# Fitting a nanobody to hypoxia-inducible factor-proline dioxygenase

This site on hypoxia-inducible factor-proline dioxygenase posed a mixed chemical problem: strands rich in aliphatic and aromatic side chains, bordered by loops carrying both positive and negative charges. Every structure and outcome described here was computed rather than measured.

Target sequence: MVACYPGNGTGYVKHVDNPSHDGRCITCIYYLNKNWTEEHGGVLRIFPEGKSYVADVQPLFDRLLFFWSDRRNPHEVQPSYSSRYAITVWYFDAAERAEAKRTCASVSVLTENNCTGQRG

Starting nanobody: DVQLVESGGGLVQAGGSLRLSCAASGFTSDNFAMYWGRQAPGKGREWVSGIIIIIGFPYYASSVKGRFTISRDNAKNTLYLQMNNLKPEDTALYYCATSEGIYIPGSIEYSYWGQGTQVTVSS

Numbering is sequential along each chain. All mutations were in the nanobody, and "the parent" means the best design at that point.

## 1. F32L, I54L

In CDR1, Phe32 lay against target Ile26, Phe66, Phe67 and Trp68, while Ile54 in CDR2 met target Ile26 and Trp68. The modelled interface improved, and this design became the parent. Both leucines kept those partners, and binder Phe57 reached target Tyr91. Shape may explain the gain, although neither mutation was tested alone.

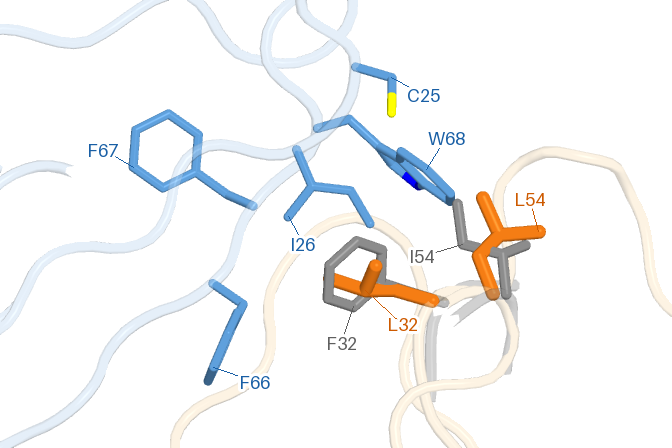
F32L and I54L near target Ile26, Phe66 and Trp68, with old side chains gray, new ones orange and target residues blue. Here and below, any dashes link polar atoms that lie close in one sampled model; the text follows the consensus of the predictions, so the two can differ.

## 2. L32I, E100D, I102V, I104T

Leu32 occupied the aromatic patch around target Trp68. In CDR3, Glu100 paired with target Lys51, Ile102 touched target Ile46, and Ile104 covered target Val57, Arg63 and Leu65. The modelled interface deteriorated sharply. Asp100 and Val102 kept their partners, but Ile32 lost target Ile26 and Thr104 retained only target Arg63, suggesting poorer hydrophobic burial.

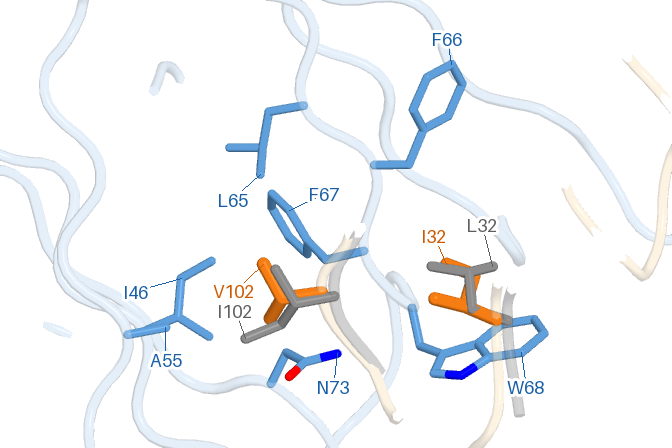
L32I and I102V with target Ile46, Phe66 and Trp68.

## 3. L32V, Y110N

Leu32 spanned the aromatic patch, and Tyr110 in CDR3 rested on target Tyr53 and Ala55. With both replaced, the modelled interface deteriorated. Val32 reached only target Trp68, and Asn110 had no lasting contact. Both were probably too short to cover the same surface.

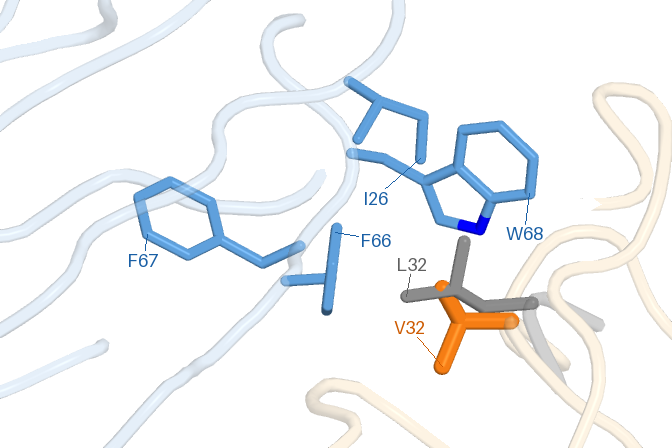
L32V beside target Ile26, Phe66, Phe67 and Trp68.

## 4. F57Y, G101V, I102F, I104E

Phe57 in CDR2 touched target Tyr91, Gly101 hydrogen-bonded through its backbone to target Trp68 and Asn73, and the isoleucines covered target Ile46, Val57 and Leu65. The modelled interface deteriorated. Tyr57 lost contact, Val101 lost both bonds, and Glu104 made only a backbone bond. Phe102 replaced binder Tyr103 as the backbone partner of target Phe66, which suggests that CDR3 slipped along the strand.

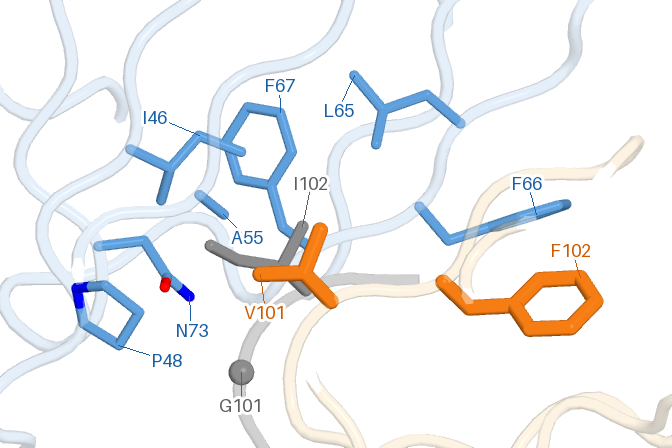
G101V and I102F near target Ile46 and Phe66, with the parent overlaid on the new pose.

## 5. L32T, Y59W, G101R

Leu32 filled the aromatic patch, Tyr59 in CDR2 touched target Leu64 and Phe66, and Gly101 offered only backbone bonds. A large deterioration of the modelled interface followed. Trp59 kept its partners, but Thr32 traded its packing for a hydrogen bond to target Trp68. Arg101 gained contacts while placing positive charge near target Lys51, so lost burial and repulsion were both plausible causes.

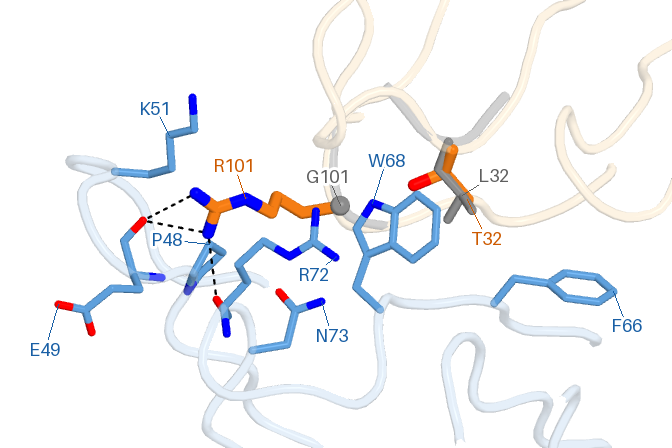
G101R and L32T among target Lys51, Trp68 and Arg72.

## 6. D30I, I52V, I108L

Asp30 in CDR1 formed a salt bridge with target Arg72 and a backbone bond to target Trp68. Ile52 in CDR2 touched target Phe66, and Ile108 in CDR3 had no stable partner. The modelled interface improved, and all three mutations were carried forward. Ile30 leaned on target Trp68, Val52 kept its contact, and binder Ile102 reached target Pro48. The added nonpolar contact may have outweighed the lost polar bonds.

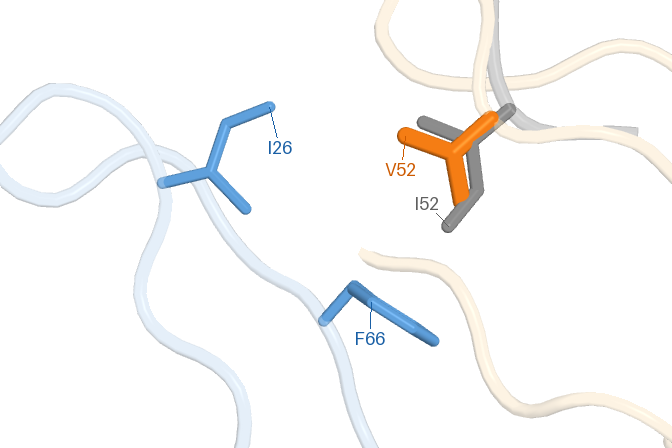
I52V next to target Ile26 and Phe66.

## 7. I30V, L54Y, P105E, Y110N

Ile30 and Leu54 both touched target Trp68, Pro105 in CDR3 sat on target Leu64 and Phe66, and Tyr110 covered target Tyr53 and Ala55. Here the modelled interface deteriorated badly. Val30 and Tyr54 no longer packed against the tryptophan, Glu105 left target Phe66, and Asn110 only grazed its partners. These scattered losses probably added up.

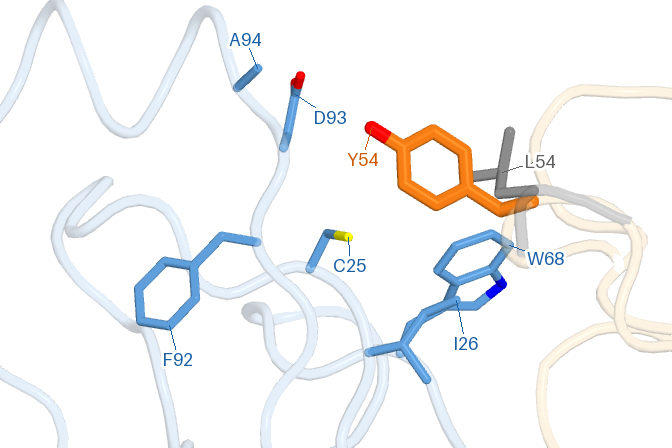
L54Y near target Ile26, Trp68 and Phe92.

## 8. F57T, Y103E

In this parent both rings lay against target Phe66, to which Tyr103 also made a backbone hydrogen bond. The modelled interface deteriorated steeply. Glu103 kept the bond but not the packing, and Thr57 disengaged. Backbone pairing apparently could not make up for the missing rings.

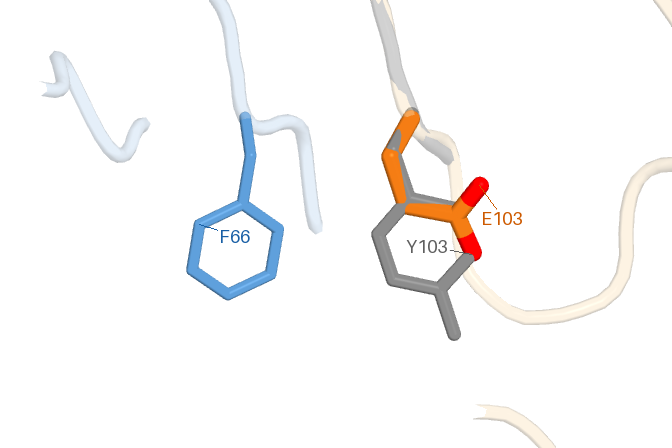
Y103E beside target Phe66.

## 9. L32I, I104D, P105Y

Leu32 sat in the aromatic patch, while Ile104 and Pro105 covered target Val57 and the strand from Arg63 to Phe66. The modelled interface deteriorated. Ile32 kept the same partners, but Asp104 exchanged its packing for a salt bridge to target Arg63, and Tyr105 lost target Phe66. The charge pair seemingly did not repay the lost burial.

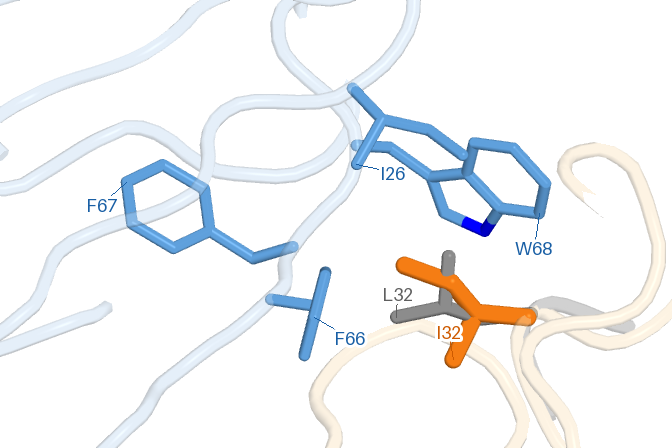
L32I against target Ile26, Phe66, Phe67 and Trp68.

## 10. N31M, G101Q, P105F, Y110I

Asn31 in CDR1 brushed target Trp68, and Gly101 bonded to its backbone. Pro105 covered target Leu64 and Phe66, and Tyr110 target Tyr53 and Ala55. This combination made the modelled interface deteriorate. Gln101 added contacts, but Phe105 lost target Phe66 and Ile110 lost target Ala55, which perhaps mattered more.

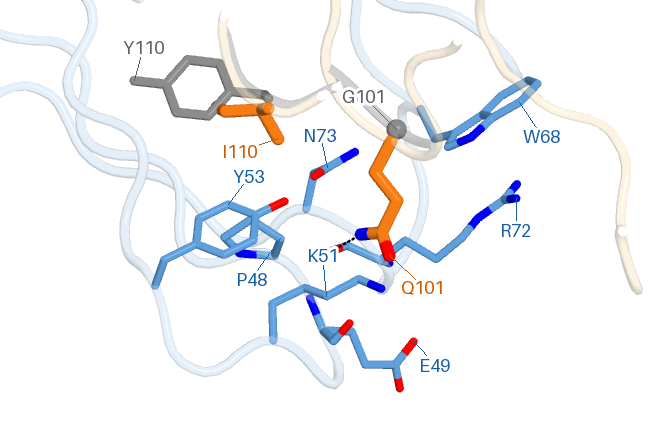
G101Q and Y110I with target Tyr53, Trp68 and Arg72.

## 11. I53L, P58I, G101I, S111A

Ile53 and Pro58 in CDR2 and Ser111 in CDR3 lacked persistent contacts, while Gly101 bonded to target Trp68 and Asn73. The modelled interface improved, giving a new parent. Ile101 preserved both bonds and added packing against target Pro48, Lys51 and Trp68. As the only mutated residue in steady contact it was the likeliest contributor, though the others could have acted indirectly.

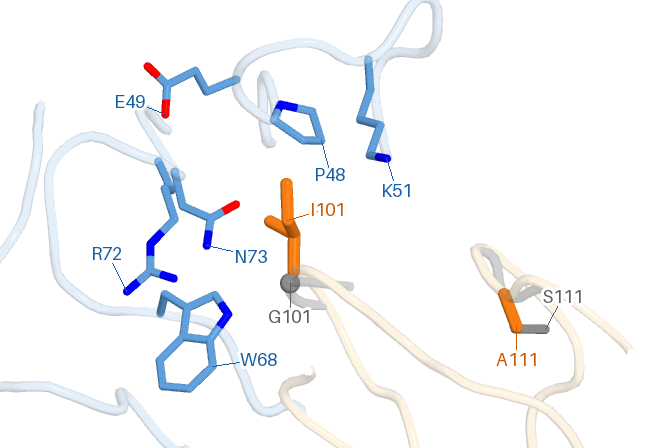
G101I and S111A, shown with target Pro48, Lys51 and Trp68.

## 12. L32F, I101V, I104A, P105G

Leu32 and Ile101 both contacted target Trp68, and Ile104 and Pro105 lined the strand around target Leu64. The modelled interface deteriorated greatly. Phe32 kept its partners, but Val101 lost target Lys51 and Asn73, Ala104 hardly reached the surface, and Gly105 offered just a backbone bond. The smaller side chains probably left hydrophobic surface uncovered.

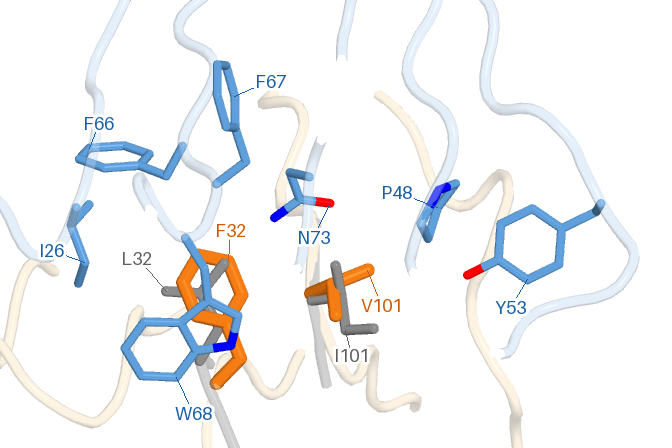
I101V and L32F near target Pro48, Phe66 and Trp68.

## 13. F57Y, I104L, Y110I

Phe57 touched target Leu64 and Phe66, Ile104 covered target Val57, Arg63 and Leu65, and Tyr110 met target Tyr53 and Ala55. Deterioration of the modelled interface was severe. Tyr57 kept its partners, but Leu104 made only a backbone bond, Ile110 lost target Ala55, and binder Glu100 lost its salt bridge. Position 104 seemed to need isoleucine's shape as well as its hydrophobicity.

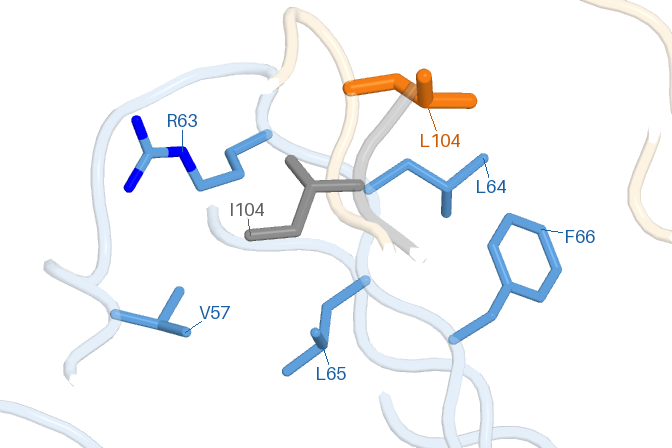
I104L alongside target Val57, Arg63 and Leu65.

## 14. N31D, L32F, V52I, Y103S

Asn31 skimmed target Trp68, while Leu32, Val52 and Tyr103 all pressed on target Phe66. The modelled interface deteriorated sharply. Of these positions, only 103 changed partners, with serine leaving the phenylalanine to hydrogen-bond with target Arg63. Binder Ile102 took over the backbone pairing and Glu100 lost its salt bridge, pointing to a rearranged CDR3.

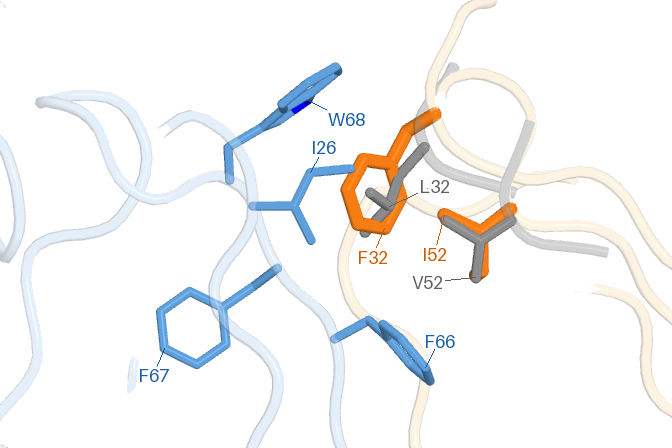
L32F and V52I around target Ile26, Phe66 and Trp68.

## 15. I55V, I102Q, I104L

Ile55 in CDR2 bridged target Phe66 and Tyr91, Ile102 covered target Ile46 and Pro48, and Ile104 met target Val57, Arg63 and Leu65. The modelled interface deteriorated, and the nanobody shifted. Val55 kept only target Tyr91, while Gln102 and Leu104 left their patches and formed backbone bonds. The isoleucines may have been holding CDR3 in register.

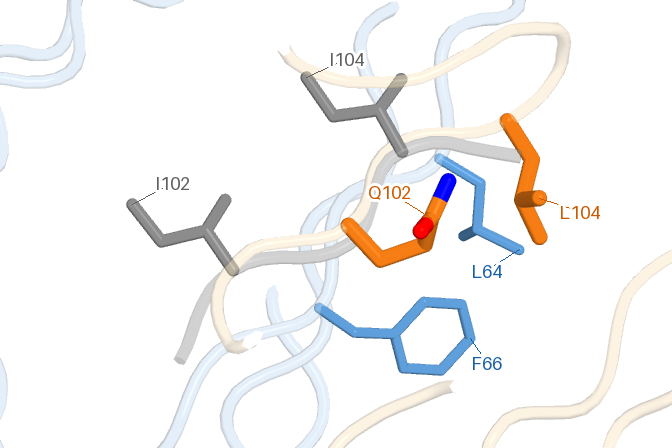
I102Q and I104L by target Leu64 and Phe66, with the parent overlaid on the new pose.

## 16. V52F, I55L, I101L, I104L

Val52 and Ile55 shared target Phe66, Ile101 lay against target Pro48, Lys51 and Trp68, and Ile104 covered its patch at target Val57. The modelled interface deteriorated drastically. The nanobody could not be placed reliably, so contacts cannot explain this result.

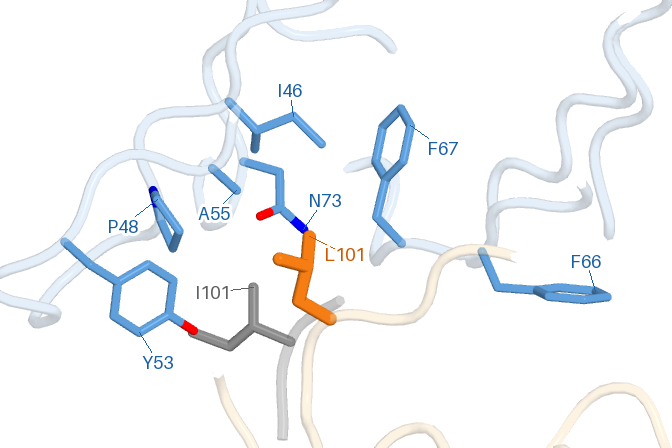
I101L near target Ile46, Pro48 and Tyr53, with the variant overlaid on the parent's pose.

## 17. I30N, L32F, I58P, I101G

Ile30 by now only grazed target Trp68, which Leu32 and Ile101 packed against, and Ile58 had no regular partner. The modelled interface deteriorated heavily. Asn30 gained hydrogen bonds and Phe32 kept its partners, but Gly101 retained only backbone bonds, and binder Phe57 left target Leu64 and Phe66. Lost packing was the likely cost.

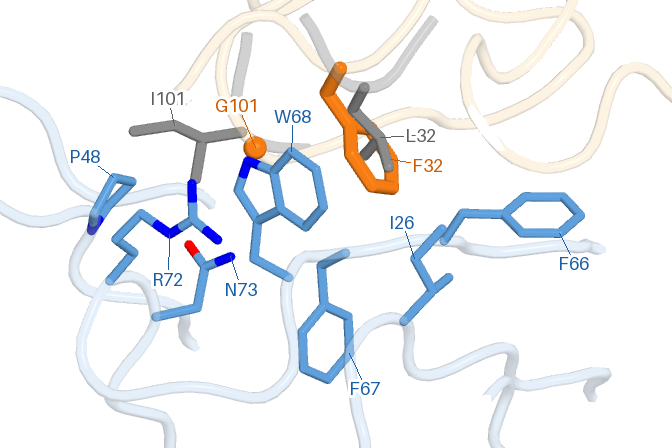
I101G and L32F with target Pro48, Phe66 and Trp68.

## The best design and what the predictions favor

Design 11 was best overall, with a modelled interface greatly improved over the start and confidently predicted. It carried D30I, F32L, I52V, I53L, I54L, P58I, G101I, I108L and S111A.

Final sequence: DVQLVESGGGLVQAGGSLRLSCAASGFTSINLAMYWGRQAPGKGREWVSGIVLLIGFIYYASSVKGRFTISRDNAKNTLYLQMNNLKPEDTALYYCATSEIIYIPGSLEYAYWGQGTQVTVSS

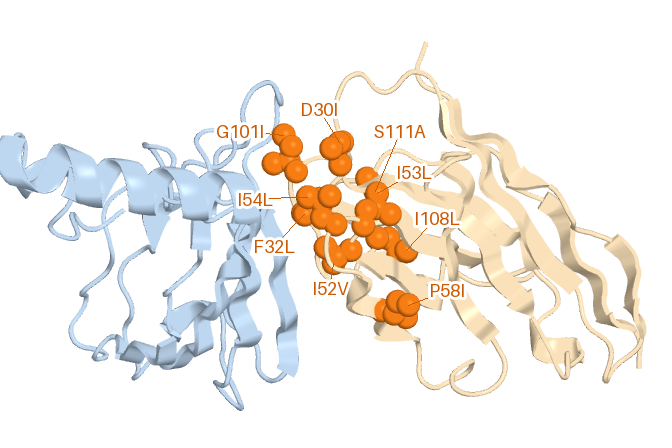
The final complex, with the target pale blue, the nanobody pale orange and mutated side chains as orange spheres.

Because mutations always came in groups, preferences at single positions remain inferences. The predictions favored a CDR3 that paired its backbone with target Phe66 and Trp68 and covered the nearby nonpolar surface. That meant isoleucines at binder positions 101, 102 and 104, tyrosines at 103 and 110, proline at 105, and Glu100 facing target Lys51. From the other loops, they favored leucines at 32 and 54 against target Ile26 and Trp68, with aliphatic residues at 52 and 55 and a ring at 57 around target Phe66.

The predictions disfavored designs that put small or polar residues at 32, 103, 104 or 110, replaced Pro105, or placed positive charge beside target Lys51. Even leucine at 104 appeared only in poorer designs, and new hydrogen bonds or salt bridges did not rescue those that gave up hydrophobic packing.